Biochemist: What surface does the binder cover on this SRPBCC domain-containing protein from Bacteroidota? The binder is an 80-residue minibinder, and these are the sequences.

Target: MEKFQITINASREKVWDILWDEDTYPVWTAPFSESSQVETDQWKEGSKVLFIDGDSGEGMVSTIAKNIPGEFMSFRHIGIYKNGVEDTESAQAREWSGEENYTLKTVNGKTELVVEMDIDEQHKSMFEDLWPKALRTVKELAEEK

Starting binder: MEREEIRELVREARSMNSKELIEFLRRLKREMSDEDLMDVLVELVKSYPFFMRRMMAKWIELKLFEDDPELADEFKRRVR

Structure prediction before any mutation:
């Protein structure tokens, strides 16, 4: 499990809202895809979440493993989604399965955001390049007045 | 560039991990014309599973074209 972190001069509540709000989510995830979206009926443990590319309508199928508002969010990626069809059984689906965890702590009056993600070794360098850019955008958004 | 040459380069690139891939693509950028490079990169991106194509394209843009905004824009248009 790989780890990425950043310190943000804003409250945990502000950082949490930036992370999961439908208007800011595609902004901070832009390093990965220009039009990322998150779709779920409920932000509760056990609920299905779709992480969707807005241009193609394809993405990842996940469940919320844990949700402690302002503190901890855990997603369990279980498959891929294409053209209204969920695939949780193929080799491709299993390649991208794993946990993606967001931990927020207050440290010296600031928020420490830690992202932990299961990453296949062959993609490690790519995520090492992209995650810092995404996290800097979270910081910039959360620190704006 | 001929299509067989492009396919061979794409096959070679697909055998690499992400670190090896960027070094390979940087070498190609130094050695070929911008048009030939674009043809190879577009075919490379299209060779990945669809759910990876967006992330691969964004990453290639970052690593190869950070200092070359006109080529970055051309690449983005070609892989959209």
């Amino acid at each position: 499990m790989e780890k990425f972190q950043i310190t943000i001069n804003a409250s945990r509540e502000k950082v949490w809202d930036i992370l999961w709000d439908e208007d800011t989510y595609p902004v901070w995830t832009a390093p990965f895809s220009e039009s990322s979206q998150v779709e779920t009926d409920q932000w509760k443990e056990g609920s299905k979440v779709l992480f969707i590319d807005g241009d193609s309508g394809e993405g990842m199928v996940s469940t919320i493993a844990k949700n402690i508002p302002g503190e901890f969010m855990s997603f369990r990626h279980i498959g891929i989604y294409k053209n209204g069809v969920e695939d949780t059984e193929s080799a491709q689906a299993r390649e991208w399965s794993g946990e993606e965890n967001y931990t927020l702590k207050t440290v010296n009056g600031k928020t420490e955001l830690v992202v932990e993600m299961d990453i296949d070794e062959q993609h490690k360098s790519m995520f090492e390049d992209l995650w810092p850019k995404a996290l800097r955008t979270v910081k910039e958004l959360a620190e704006e007045k | 560039m001929e299509r067989e040459e492009i396919r061979e380069l794409v096959r070679e690139a697909r055998s690499m991990n992400s670190k090896e891939l960027i070094e390979f693509l940087r070498r190609l950028k130094r050695e070929m014309s911008d048009e030939d490079l674009m043809d190879v990169l577009v075919e490379l991106v299209k060779s990945y599973p669809f759910f990876m194509r967006r992330m691969m394209a964004k990453w290639i843009e970052l690593k190869l074209f950070e200092d070359d905004p006109e080529l970055a824009d051309e690449f983005k248009r070609r892989v959209r």

Structural biologist: It covers a hydrophobic patch formed by target F32, W96, M126, F127 and L130, bordered by acidic E34, D53, D55 and D129. The binder's fourth helix lies across it, while the start of its second helix meets the target loop around Q122. All structures and binding effects here are computed, and none is measured.

Biochemist: Each candidate mutates the parent sequence, meaning the best binder design so far. What happens with K19L, R54M and L62I?

Structural biologist: The modelled interface deteriorates sharply. On helix 4, R54 forms salt bridges with target D53 and D55, which neutral methionine cannot keep. I62 still touches target K133 but loses D129, while L19, on helix 2, settles against target S125. The lost charge pairing may contribute, but the mutations cannot be judged separately.

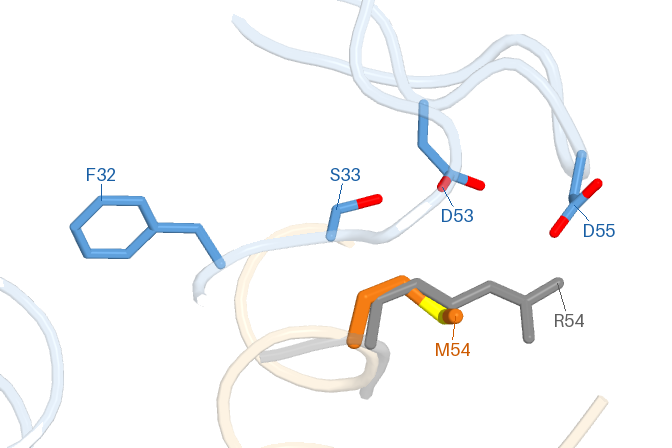
R54M near target F32, S33, D53 and D55, with the old side chain gray, the new one orange and target residues blue. Throughout, dashed lines are the polar contacts of just the one model drawn; the description keeps to bonds found in a majority of the models.

Biochemist: What about R26E, M38E and L62K?

Structural biologist: This is a far poorer predicted binder, with no reliable placement on the target. Binder R26 and M38 have no steady target contacts, so any effect there may act through the fold. Lysine at 62 could put a positive charge beside target K133, where leucine sits in the parent.

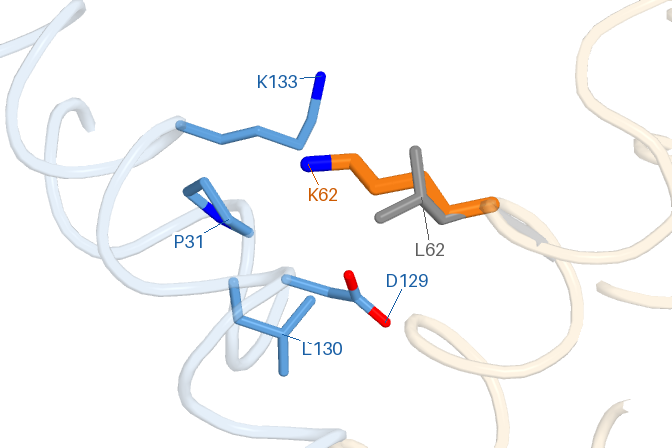
L62K overlaid on the parent's pose, with target P31, D129, L130 and K133.

Biochemist: And K63R alone?

Structural biologist: It is predicted to bind worse. Arginine keeps this helix 4 position's salt bridge to target D129 but loses the packing that lysine makes against it. Charge alone seems insufficient, and lysine's slimmer tip may fit better.

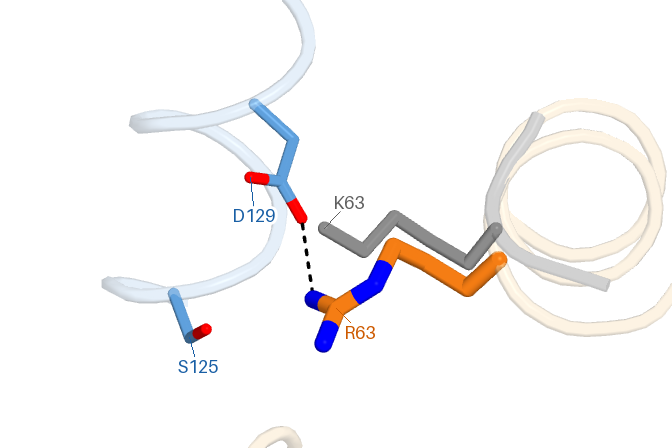
K63R beside target S125 and D129.

Biochemist: How do S18K, R54M and K58L fare together?

Structural biologist: Predicted binding is about the same, so the parent stays. S18, at the start of helix 2, hydrogen-bonds to the backbone of target Q122, S125 and M126. K18 keeps the backbone-to-backbone bond with Q122 and adds a hydrogen bond to target H123. M54 and L58 give up their salt bridges, though binder R80 picks one up with target E34. Gains may offset losses, and R54M is evidently tolerable in some company.

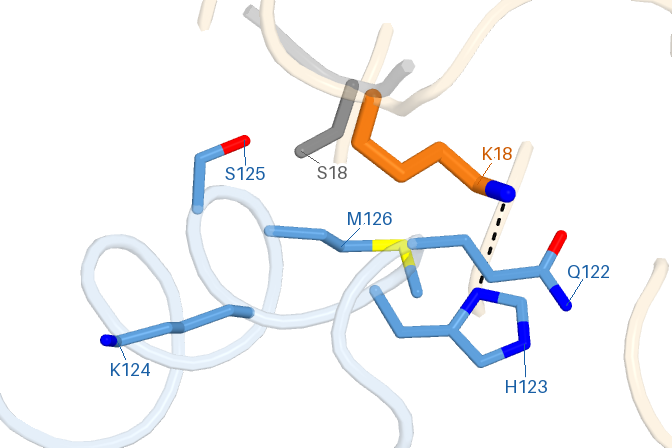
S18K with the target stretch from Q122 to M126.

Biochemist: What does F51L do?

Structural biologist: The modelled interface improves, and this becomes the parent sequence. On helix 4, F51 rests against target I80, Q92 and W96. Leucine keeps I80 and W96 and trades Q92 for G59, suggesting that a smaller, branched side chain nestles well against the target's strands. Binder M52 also gains contact with target M126, and the backbone of binder M16 bonds to target Q122.

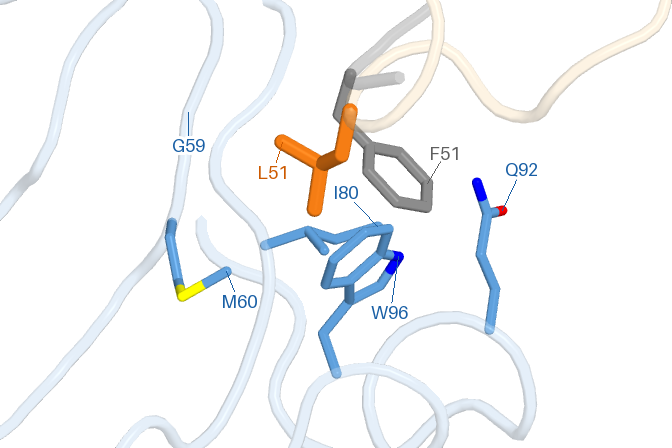
F51L among target G59, M60, I80, Q92 and W96.

Biochemist: Suppose L51F restores the ring, alongside F50A and R54K?

Structural biologist: The modelled interaction is essentially unchanged, and the parent keeps L51. Alanine at 50 retains target E58 but loses I80 and K82, while F51 regains Q92. K54 touches target S33, D53 and D55, with its salt bridge going to D55 where arginine's goes to D53. Opposing effects could be cancelling.

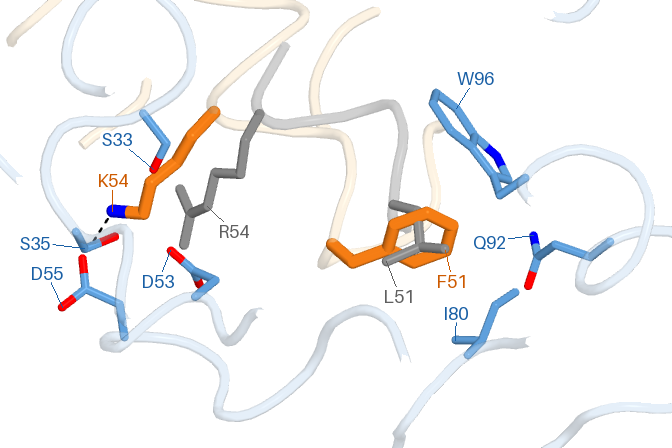
R54K and L51F with target S33, S35, D53, D55, I80, Q92 and W96.

Biochemist: What comes of M52L, K58I and K76Y?

Structural biologist: The candidate is predicted to bind far worse, and its position on the target is uncertain. In the parent, M52 lies against target W96, H123 and M126, and K58 pairs with target E34. Branched replacements could disturb either helix 4 site. K76, on helix 5, has no steady target contact, but none of these mutations is tested alone.

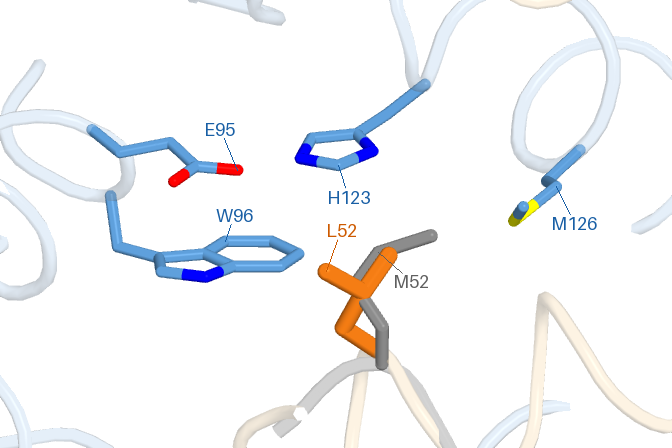
M52L near target E95, W96, H123 and M126.

Biochemist: And M52Q by itself?

Structural biologist: The modelled interaction gets much weaker, with no dependable binding pose. Glutamine is about as long as methionine, but it would bring a polar amide between target W96, H123 and M126. That suggests this site needs a nonpolar side chain.

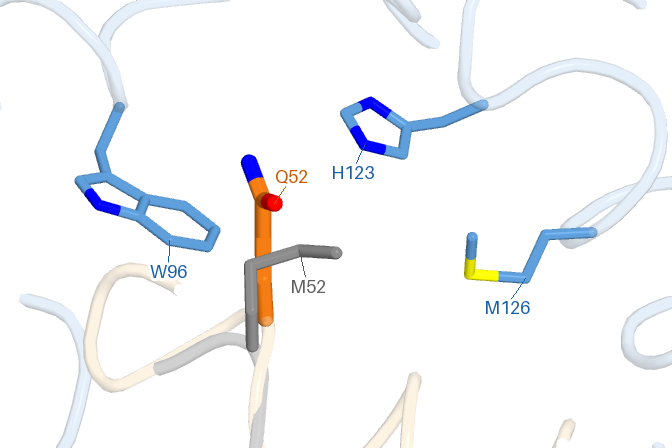
M52Q with target W96, H123 and M126.

Biochemist: How about N17L, F50M and R54K?

Structural biologist: This is a better predicted binder, and all three mutations join L51 in the parent sequence. In the loop before helix 2, L17 extends asparagine's contact with target Q122 to E121. M50 lies against target S56 and E58, leaving I80 and K82. K54 forms salt bridges with both target D53 and D55 and hydrogen-bonds to S35. Lysine suits that acidic, polar corner, though this candidate cannot apportion the credit.

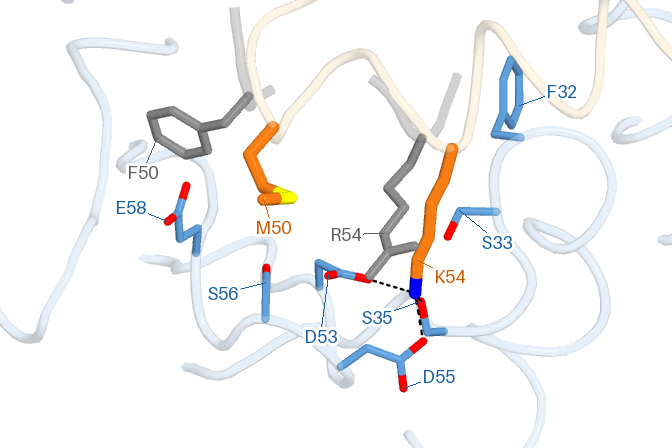
R54K and F50M with target S33, S35, D53, D55, S56 and E58.

Biochemist: What is the effect of S18L?

Structural biologist: The modelled interface deteriorates badly. Leucine touches target H123 but loses serine's hydrogen bonds to the target backbone, and binder R14 and M16 lose theirs to Q122 as well. The earlier K18 variant keeps a bond to Q122 and fares as well as its parent, so the likely problem is lost polar anchoring more than size.

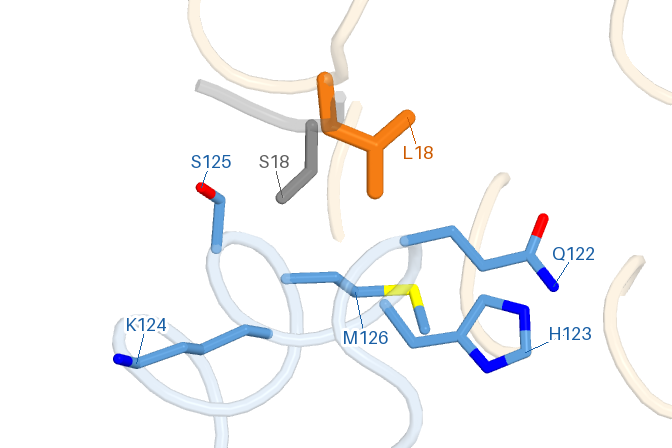
S18L beside target Q122, H123, K124, S125 and M126.

Biochemist: And K58N?

Structural biologist: Predicted binding hardly changes, and K58 stays. Lysine rests on target P31 and forms a salt bridge with E34. Asparagine instead hydrogen-bonds to E34 and the P31 backbone, so a neutral polar group can apparently stand in for the charge.

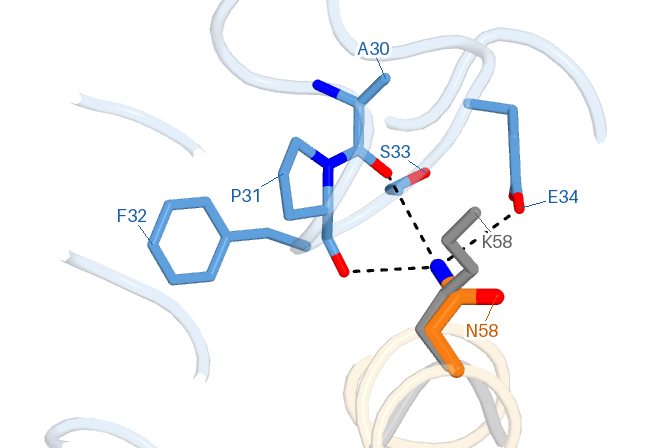
K58N near target A30, P31, F32, S33 and E34.

Biochemist: What if L17A shortens the side chain?

Structural biologist: It is a poorer predicted binder. Alanine only grazes target Q122 and no longer reaches E121. Farther away, binder M55 loses a backbone hydrogen bond to target F32. Leucine's bulk probably helps by covering the nonpolar stems of E121 and Q122.

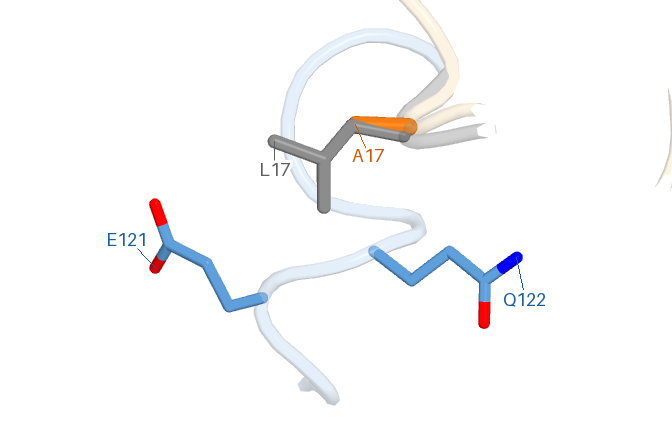
L17A with target E121 and Q122.

Biochemist: What about M16F, next door?

Structural biologist: The modelled interaction becomes far weaker. M16 meets target Q122 through its backbone, and phenylalanine loses that hydrogen bond. Binder R14, L17 and S18 shed contacts too. The rigid ring may reshape the binder's loop and shift its neighbours.

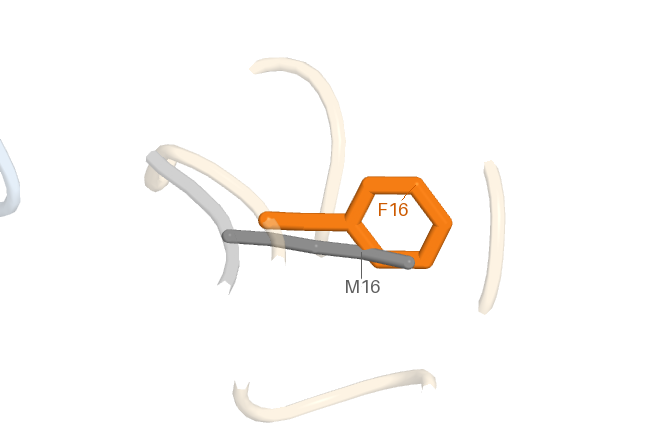
M16F, with no target residue close enough to be drawn.

Biochemist: How does the combination of M16Y, L17K and W59E fare?

Structural biologist: It is predicted to bind much worse, and no convincing complex emerges. In the parent, W59 on helix 4 covers target M126 and L130 and hydrogen-bonds to D129. Glutamate would remove that large ring and bring like charges together. Yet position 16 also receives an aromatic ring again and L17 is lost, so the blame may be shared.

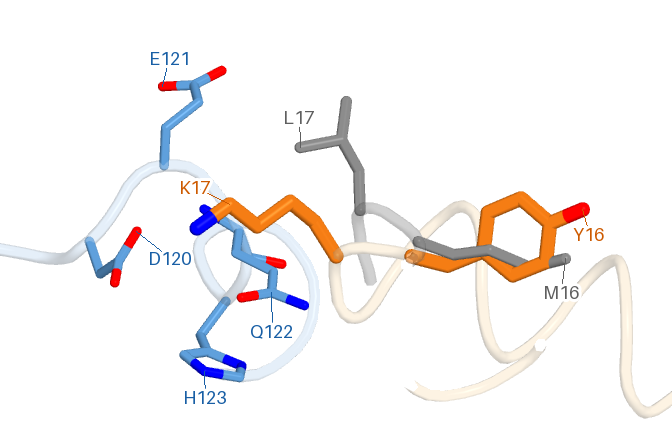
L17K and M16Y overlaid on the parent's pose, with target D120, E121, Q122 and H123.

Biochemist: What do R14K, Y48F and M52W give?

Structural biologist: The modelled interface deteriorates greatly. K14, on helix 1, loses the backbone bond to target Q122, and F48, in a loop, loses tyrosine's faint contact with target H123. W52 keeps target W96 and H123 and adds M126 and F127. Its bulk may crowd the site, but the contacts alone do not explain so large a drop.

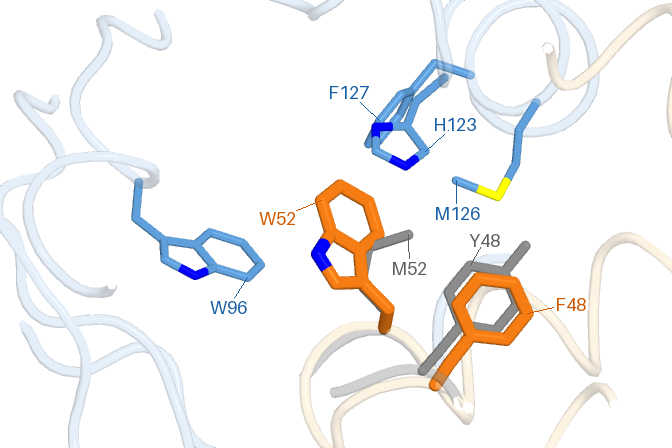
M52W and Y48F with target W96, H123, M126 and F127.

Biochemist: What happens when K54R brings arginine back?

Structural biologist: The modelled interaction holds about level, and K54 is retained. Arginine keeps the salt bridge to target D53 but drops D55 and S35. Those extra bonds seem to add little, which suggests that the earlier gain owes more to N17L, F50M or both.

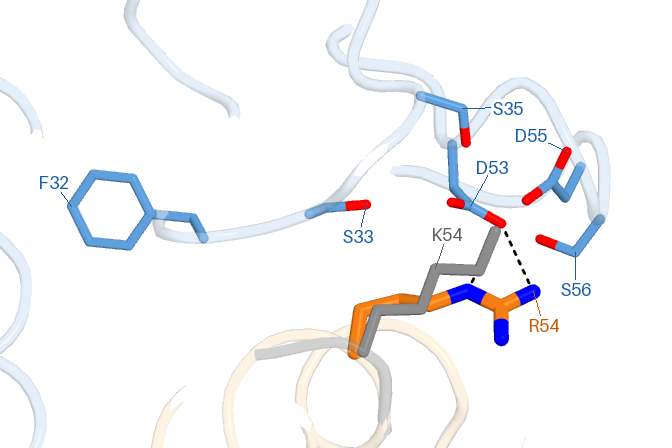
K54R among target F32, S33, S35, D53, D55 and S56.

Biochemist: And K19S, M50T and K54L?

Structural biologist: This is an about equally good predicted binder, so the parent stands. S19, like lysine, just brushes target S125, and T50 keeps target E58 but loses S56. L54 leans on target D53 without any salt bridge. Meanwhile binder R53 pairs with target E58 and binder L51 reaches target M60, which may compensate.

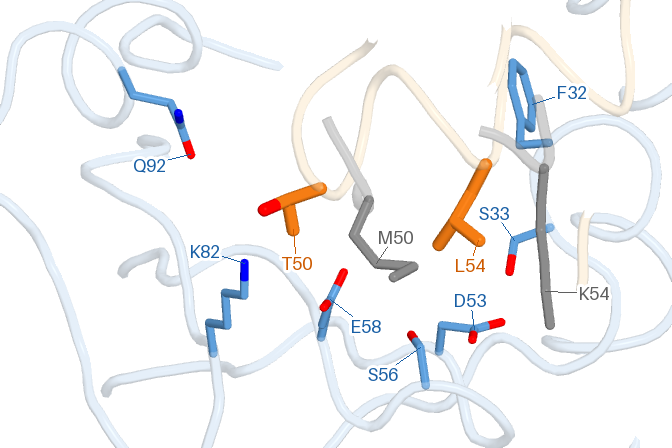
K54L and M50T with target F32, S33, D53, S56, E58 and K82.

Biochemist: What about K54Y, M55V and W59I?

Structural biologist: The candidate is predicted to bind far worse, with no trustworthy arrangement on the target. In the parent, M55 reaches target F32, M126, F127 and L130, with W59 alongside. Shorter, β-branched valine and isoleucine would probably underfill that patch and suit the helix less well. Tyrosine also removes the charge at 54, so no single cause is established.

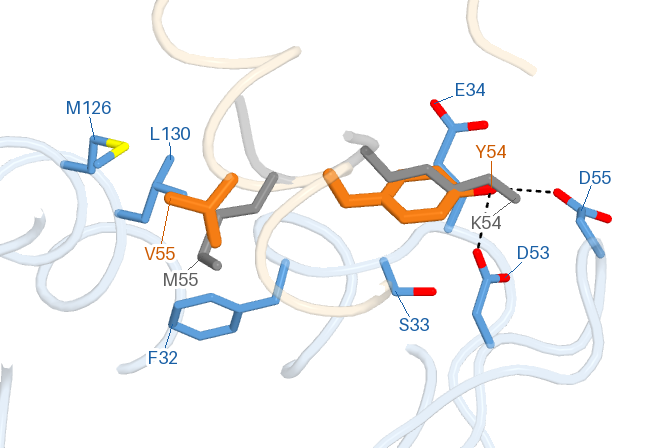
K54Y and M55V with target F32, S33, E34, D53, D55, M126 and L130.

Biochemist: What does R14I do?

Structural biologist: The modelled interface is about as good as before, and R14 stays. Isoleucine preserves the hydrogen bond to target Q122, which comes from the binder's backbone. Arginine's charge therefore appears dispensable here.

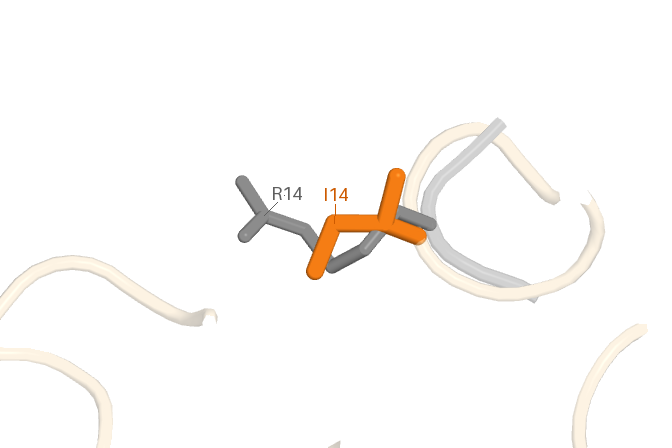
R14I, with no target residue near enough to be shown.

Biochemist: Which design is best overall?

Structural biologist: The one carrying N17L, F50M, F51L and R54K. It is predicted to bind far better than the starting design, with a confidently modelled interface.

Final binder: MEREEIRELVREARSMLSKELIEFLRRLKREMSDEDLMDVLVELVKSYPMLMRKMMAKWIELKLFEDDPELADEFKRRVR

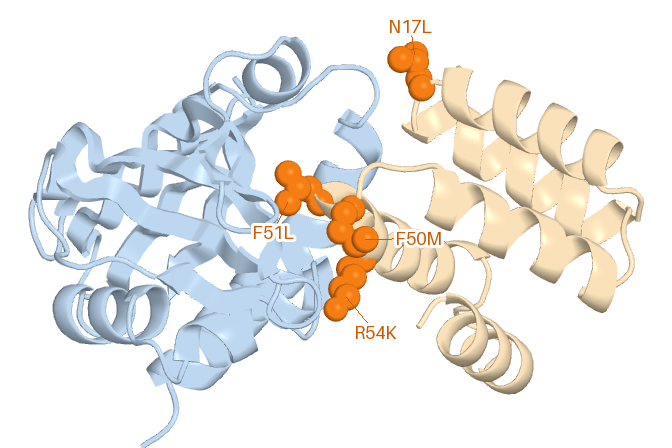
The final complex, with the target pale blue, the binder pale orange and side chains that differ from the start as orange spheres.

Biochemist: So what does this target want from a binder?

Structural biologist: The predictions favor a nonpolar face on helix 4, with leucine at 51 against target I80 and W96, methionine at 52 against W96 and H123, and M55 and W59 over the patch around target M126 and L130. The case for the last two rests on their contacts and on combined mutations.

They also favor anchoring the binder's loop region at target Q122, with methionine at 16, leucine's bulk at 17 and a hydrogen-bonding residue such as serine at 18. At the acidic rim, lysine is preferred to arginine at 63, facing target D129, and L62 is best left beside target K133, although it is never changed alone. Binder positions 50, 54 and 58 are more forgiving, and their individual contacts seem replaceable.

The predictions argue against glutamine at 52, an aromatic ring at 16, alanine at 17 and leucine at 18. Less certainly, they also discourage reshaping 52 or shrinking 55 and 59.